Biochemist: How does a small protein grip a surface that mixes oily side chains with charged groups and exposed backbone? Our target is an HTH hxlR-type domain-containing protein from Bacteroidota, and its partner is a helical minibinder of 73 residues.

Target: MRKVTSVNFENEMLLHDFCNASKTLALISGRWKLSLLFALQENALTYSEFKKILPTVSDRVLSLQLKQLQDDLLLIKEKRADNTFYTLTNKGKGLHKIVTLLSNYDLNTAP

Starting binder: SLMDFLQKLLSMLQKRLAQAQSKIKAAGGEDSPNVRKLKRLEAPLQELIRIVKKMIKNAEEEMAEMKEEKQNQ

Predicted structure:
Amino acid sequence: MRKVTSVNFENEMLLHDFCNASKTLALISGRWKLSLLFALQENALTYSEFKKILPTVSDRVLSLQLKQLQDDLLLIKEKRADNTFYTLTNKGKGLHKIVTLLSNYDLNTAP
Amino acid sequence: SLMDFLQKLLSMLQKRLAQAQSKIKAAGGEDSPNVRKLKRLEAPLQELIRIVKKMIKNAEEEMAEMKEEKQNQ
């Protein structure tokens, strides 16, 4: 049961993951979007922290890009008292999925 | 840096596509499970490469804007 079907099942899962990664990467291919998401890889950030990292981006552009990323479910916004924090969703971490998929993709072991 | 990350990702994707294309060519028209698997992966890899190239172009324009702003200060 597992012999043939598990190999085919694993191949179909890899193709599915590539397609999902492509959809996620397409959403973040616009100006400044990847820079914003890359900044969130390690830590949640406030709006002020984004401005320090990307000082050349106007408030209007920064707010728009963050809103579009939120609307696309790539990050979430948490408002607490005096602070708003932005955090990546699992969808927003799509670049890590592509790296993982490529690390596991081994053309050299195929006959 | 973001640019370094994107360029490494592009290089890795291009390498994987080239490897697949080379193995398909080396098969000389053979229709095996491995050849069919390689052929099904070409389109996803080409699409990822296209998207990453767009990201690199955007990152280059963003860096140029920051460099131009610094020189004007």

Structural biologist: It must cover the oily parts while giving any polar group it buries a partner in place of water. All the structures and binding effects here are computed, not measured.

Biochemist: The first round changes lysine 37 to phenylalanine in the binder's second helix, where lysine grazes target Asn11. Would that variant lose grip?

Structural biologist: No, its predicted grip tightens, and it becomes the running best. The ring lies against target Asn11, Leu14, Leu15 and Tyr105, a largely nonpolar patch that probably suits it better than a charged chain.

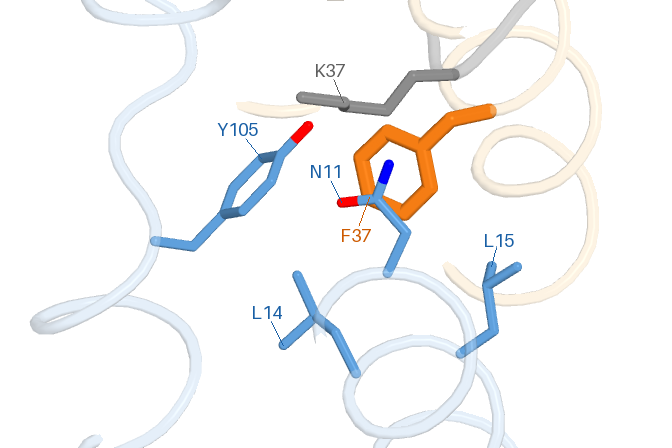
Lysine 37 to phenylalanine, with the old side chain gray, the new one orange, and target Asn11, Leu14, Leu15 and Tyr105 blue. Only one of the repeated predictions is pictured each time, with dashes for its possible hydrogen bonds; the text goes by what most predictions agree on, which may be fewer bonds.

Biochemist: One turn along, binder Leu41 rests on target Leu15, Phe18 and Tyr105. True or false: leucine 41 to lysine weakens binding.

Structural biologist: True, predicted binding is far weaker. No reliable bound arrangement emerges, but burying a charge among those hydrophobic groups is the likely cost.

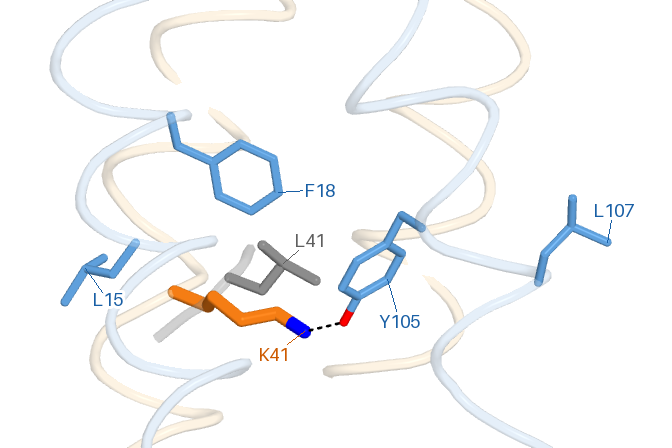
Leucine 41 to lysine, with target Leu15, Phe18 and Tyr105.

Biochemist: In the first helix, binder Lys23 skims target Thr109 and Ala110. Should lysine 23 to arginine bind worse than the running best?

Structural biologist: No, it should bind about the same, so lysine stays. Arginine meets target Leu107 and hydrogen-bonds to the Pro111 backbone, though contacts at a chain's end may be worth little.

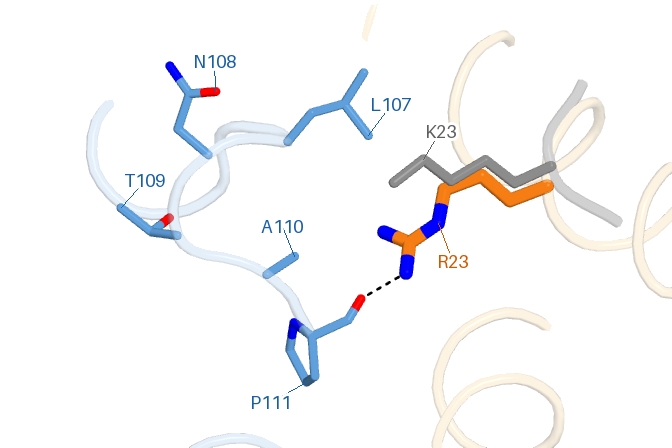
Lysine 23 to arginine, beside target Leu107 through Pro111.

Biochemist: Binder Glu62, in the second helix, lies against target Arg31 and Trp32, forming a salt bridge with Arg31 and hydrogen bonds to Ser35 and the Trp32 backbone. Does glutamate 62 to leucine improve binding?

Structural biologist: No, it is predicted to bind worse. Leucine still touches Arg31 and Trp32 but cannot make the polar bonds, which probably explains the drop. Binder Met66 also loses contact with target Leu54 and Pro55.

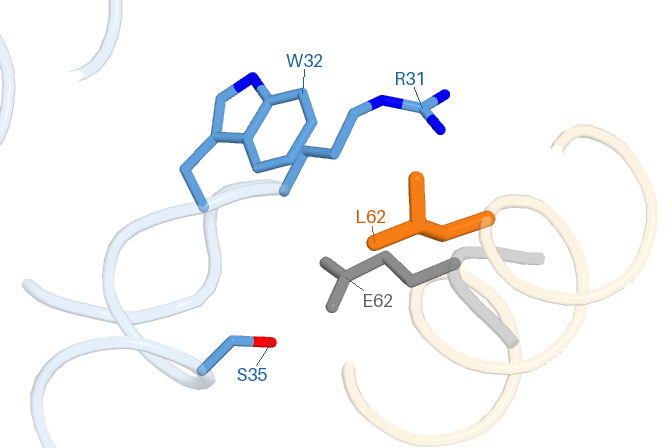
Glutamate 62 to leucine, with target Arg31, Trp32 and Ser35.

Biochemist: Lys54, on that same binder helix, leans on target Ser29. Would lysine 54 to leucine loosen the grip?

Structural biologist: No, the modelled grip is about the same. Leucine only brushes Ser29, suggesting that this contact matters little, and lysine stays.

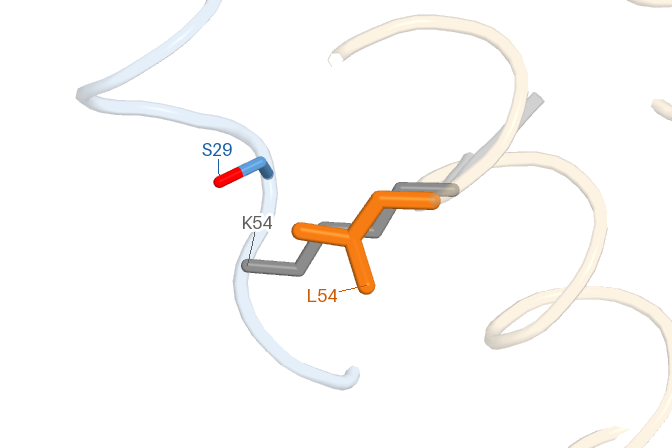
Lysine 54 to leucine, beside target Ser29.

Biochemist: In the binder's first helix, Leu2 contacts target Leu34 and Phe38, while Leu9 lightly touches target Leu95, Ile98, Val99 and Leu102. True or false: leucine 2 to phenylalanine plus leucine 9 to arginine weakens binding.

Structural biologist: True, by a large predicted margin, leaving no trustworthy placement. Arginine may bring charge into an oily patch, or phenylalanine may crowd its neighbours; this round cannot separate them.

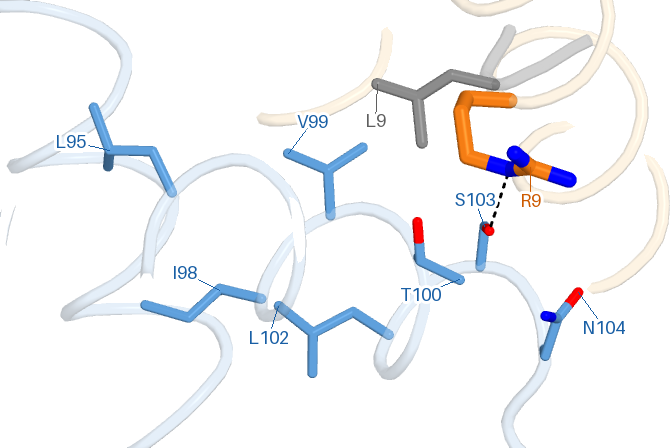
Leucine 9 to arginine, with target Leu95, Ile98, Val99 and Leu102.

Biochemist: Near the binder's far end, Glu69 touches target Thr56. Should glutamate 69 to leucine bind worse than the running best?

Structural biologist: No, the prediction is about level, so glutamate stays. Leucine reaches target Pro55 as well as Thr56, perhaps too near the rim to matter.

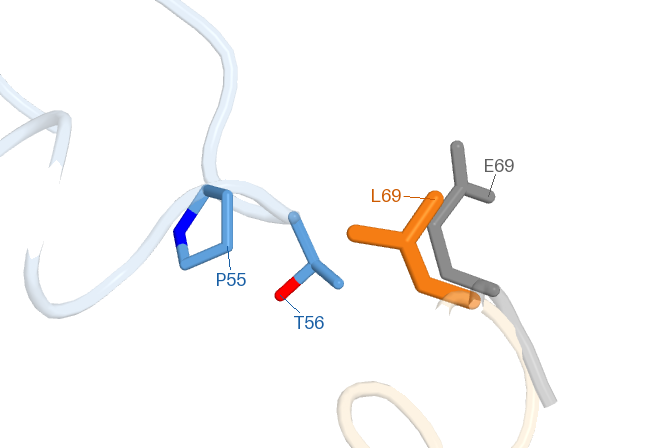
Glutamate 69 to leucine, with target Pro55 and Thr56.

Biochemist: Gln19, in the binder's first helix, sits against target Leu107. Does glutamine 19 to phenylalanine improve binding?

Structural biologist: No, computed binding hardly moves, and glutamine stays. The ring only grazes target Tyr105 and Thr109, probably burying little. Binder Phe37 gains contact with Thr109, and binder Lys54 a hydrogen bond to target Ser29, without evident benefit.

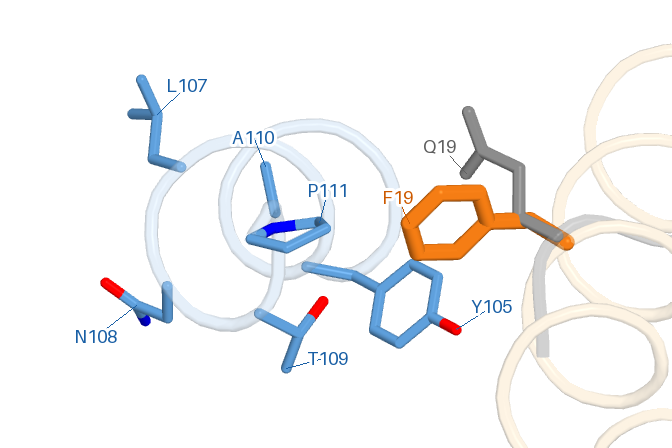
Glutamine 19 to phenylalanine, near target Tyr105, Leu107 and Thr109.

Biochemist: Back at binder Lys23, with its faint touch on target Thr109 and Ala110, would lysine 23 to glutamine cost any grip?

Structural biologist: No, the expected grip is much the same, although glutamine makes no lasting target contact. With arginine also neutral, the position seems tolerant. Lysine remains.

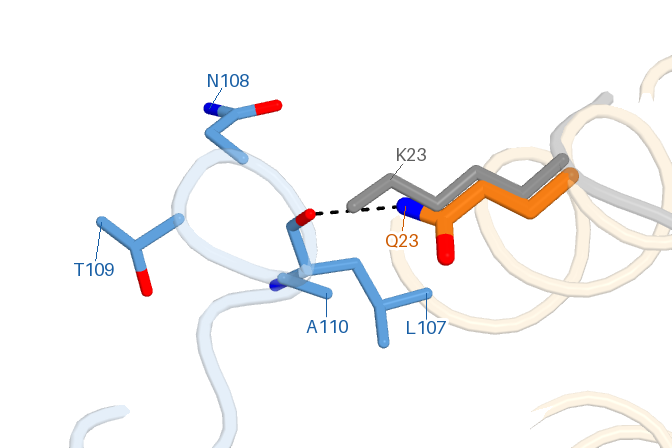
Lysine 23 to glutamine, near target Leu107 through Ala110.

Biochemist: Binder Leu2 meets target Leu34 and Phe38, and Leu13 on the same binder helix meets target Leu102. True or false: leucine 2 to valine plus leucine 13 to lysine weakens binding.

Structural biologist: True, predicted binding falls steeply, with no dependable complex to inspect. Valine may be too short, or lysine's charge unwelcome beside Leu102, but neither mutation can be blamed alone.

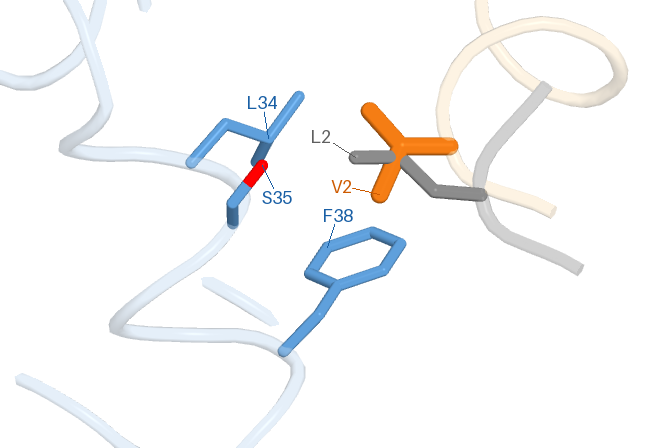
Leucine 2 to valine, with target Leu34, Ser35 and Phe38.

Biochemist: Also in the first helix, binder Phe5 nestles against target Phe38, Leu95 and Val99, and binder Gln19 against target Leu107. Should phenylalanine 5 to methionine plus glutamine 19 to glutamate bind worse?

Structural biologist: No, it should roughly match the running best, which stands. Methionine keeps Phe38 and Leu95, perhaps preserving enough oily contact. Glutamate lies near the like charge of target Asp106, yet the pair shows no net penalty.

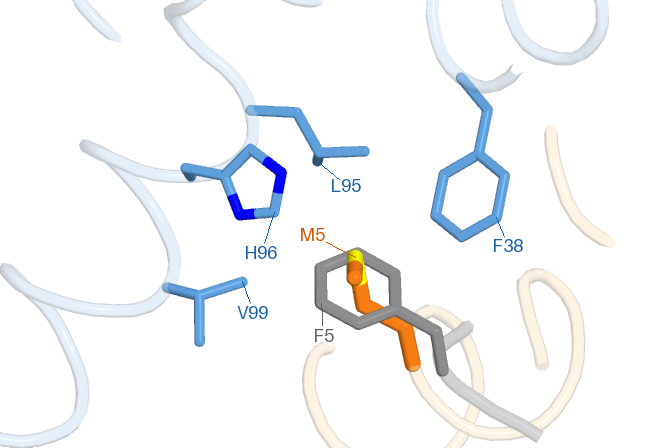
Phenylalanine 5 to methionine, with target Phe38, Leu95 and Val99.

Biochemist: Binder Glu62 still has its polar links to target Arg31, Trp32 and Ser35. Does glutamate 62 to tryptophan improve binding?

Structural biologist: No, predicted binding is far worse, and the binder's placement becomes uncertain. Like leucine, tryptophan lacks the carboxylate, and its bulk probably adds a problem of fit.

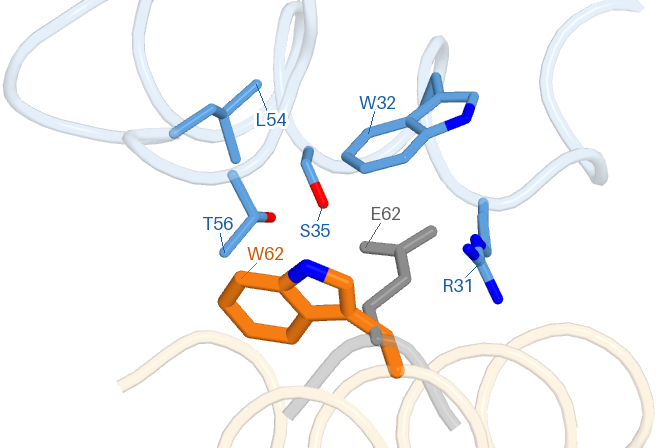
Glutamate 62 to tryptophan, with target Arg31, Trp32 and Ser35.

Biochemist: In the binder's second helix, Leu41 contacts target Leu15, Phe18 and Tyr105, while Ile51 covers target Ser22, Leu25 and Ala26. Would leucine 41 to tryptophan plus isoleucine 51 to serine lose grip?

Structural biologist: Yes, the modelled grip loosens. Tryptophan keeps leucine's partners and adds target Leu14, but serine merely brushes Ala26. Binder Asn34 gains a hydrogen bond to the target's Pro111 backbone, and binder Met66 loses target Pro55. Lost packing at position 51 is a plausible cause, though tryptophan could contribute.

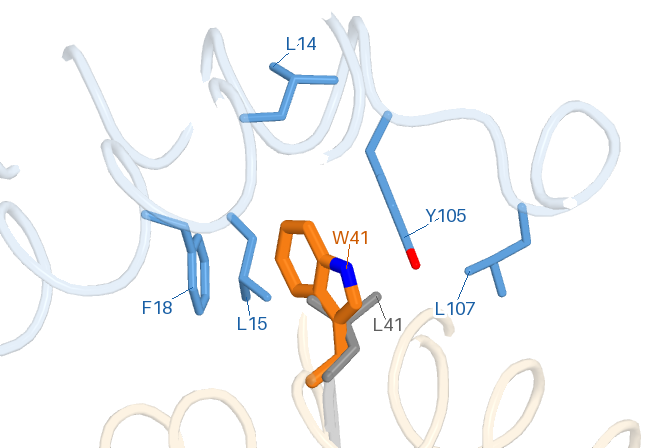
Leucine 41 to tryptophan, with target Leu14, Leu15, Phe18 and Tyr105.

Biochemist: Binder Pro44, within the second helix, scarcely reaches target Phe18. True or false: proline 44 to valine weakens binding.

Structural biologist: False, predicted binding strengthens, and Val44 joins Phe37 in the running best. Valine presses against target Phe18 and Cys19, although binder Ile51 loses target Ser22. Better packing may help, as may restoring the backbone NH that proline denies a helix.

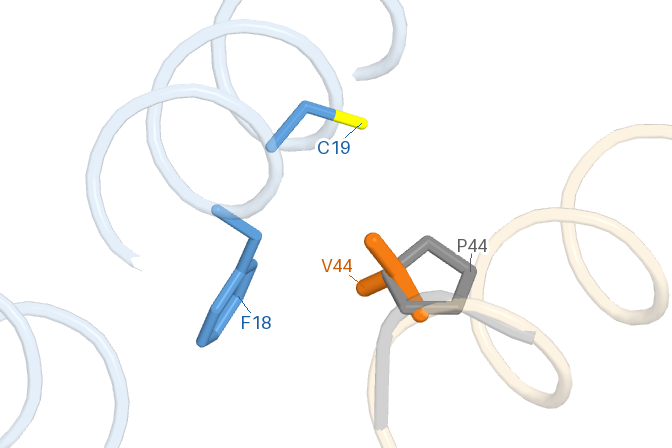
Proline 44 to valine, with target Phe18 and Cys19.

Biochemist: Further along, binder Leu48 touches target Phe18 and Ser22, and binder Ile51 touches target Leu25 and Ala26. Should leucine 48 to methionine plus isoleucine 51 to leucine bind worse than the running best?

Structural biologist: No, it is predicted to bind far better, and both are kept. Met48 spans target Phe18, Ala21, Ser22 and Leu25, while Leu51 retains Leu25 and Ala26. Binder Leu45 and Val52 now reach target Phe18 and Leu25 respectively, though binder Leu41 loses target Leu15. The helices seem to mesh more closely, but the credit belongs to the pair.

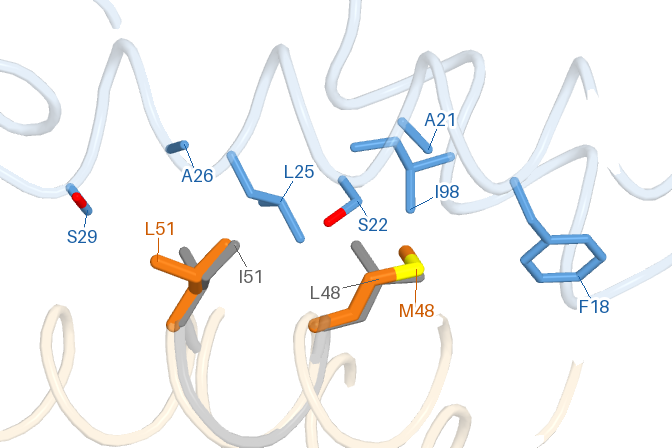
Leucine 48 to methionine and isoleucine 51 to leucine, with target Phe18, Ala21, Ser22, Leu25 and Ala26.

Biochemist: Binder Met66, late in the second helix, lies on target Trp32, Leu54 and Thr56. Does methionine 66 to leucine improve binding?

Structural biologist: No, computed binding stays about the same, so methionine remains. Leucine keeps those partners and adds target Pro55, and binder Leu41 regains target Leu15. Either oily side chain seems adequate.

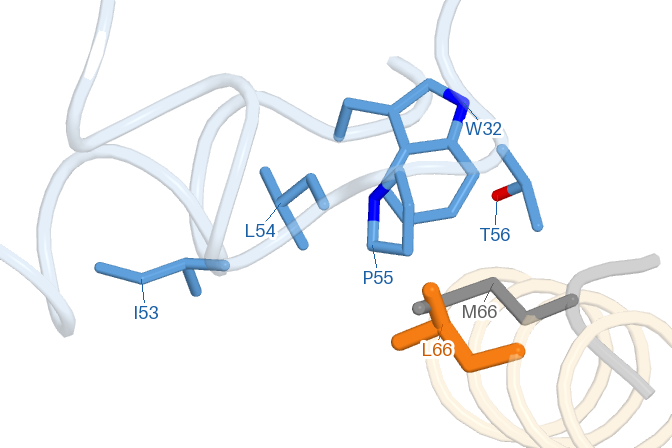
Methionine 66 to leucine, with target Trp32, Leu54, Pro55 and Thr56.

Biochemist: Which design ranks highest overall?

Structural biologist: The one carrying Phe37, Val44, Met48 and Leu51, which is predicted to bind far better than the start, with a confidently modelled interface.

Its sequence: SLMDFLQKLLSMLQKRLAQAQSKIKAAGGEDSPNVRFLKRLEAVLQEMIRLVKKMIKNAEEEMAEMKEEKQNQ

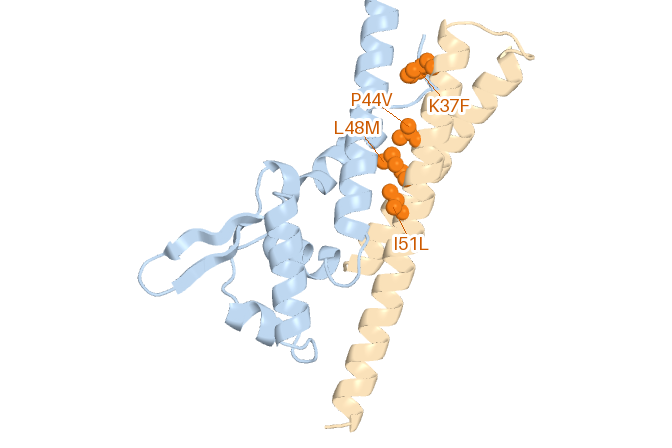
The whole final complex, with the target pale blue, the binder pale orange, and side chains that differ from the start as orange spheres.

Biochemist: So what does this target want from a binder?

Structural biologist: The predictions favor a hydrophobic stripe along the binder's second helix: an aromatic ring at 37 by target Leu14, leucine at 41 and valine at 44 around target Phe18, and methionine at 48 with leucine at 51 over target Leu25. Beyond that stripe they favor glutamate at 62, whose carboxylate suits target Arg31, Ser35 and the Trp32 backbone. On the first helix they favor keeping leucines at 2, 9 and 13, though that evidence comes from paired mutations.

They argue against lysine at 41, proline at 44, oily replacements at 62 and, less certainly, positive charge at 9 or 13 or serine at 51. The substitutions at binder positions 19, 23, 54, 66 and 69 make little predicted difference, even when they add contacts.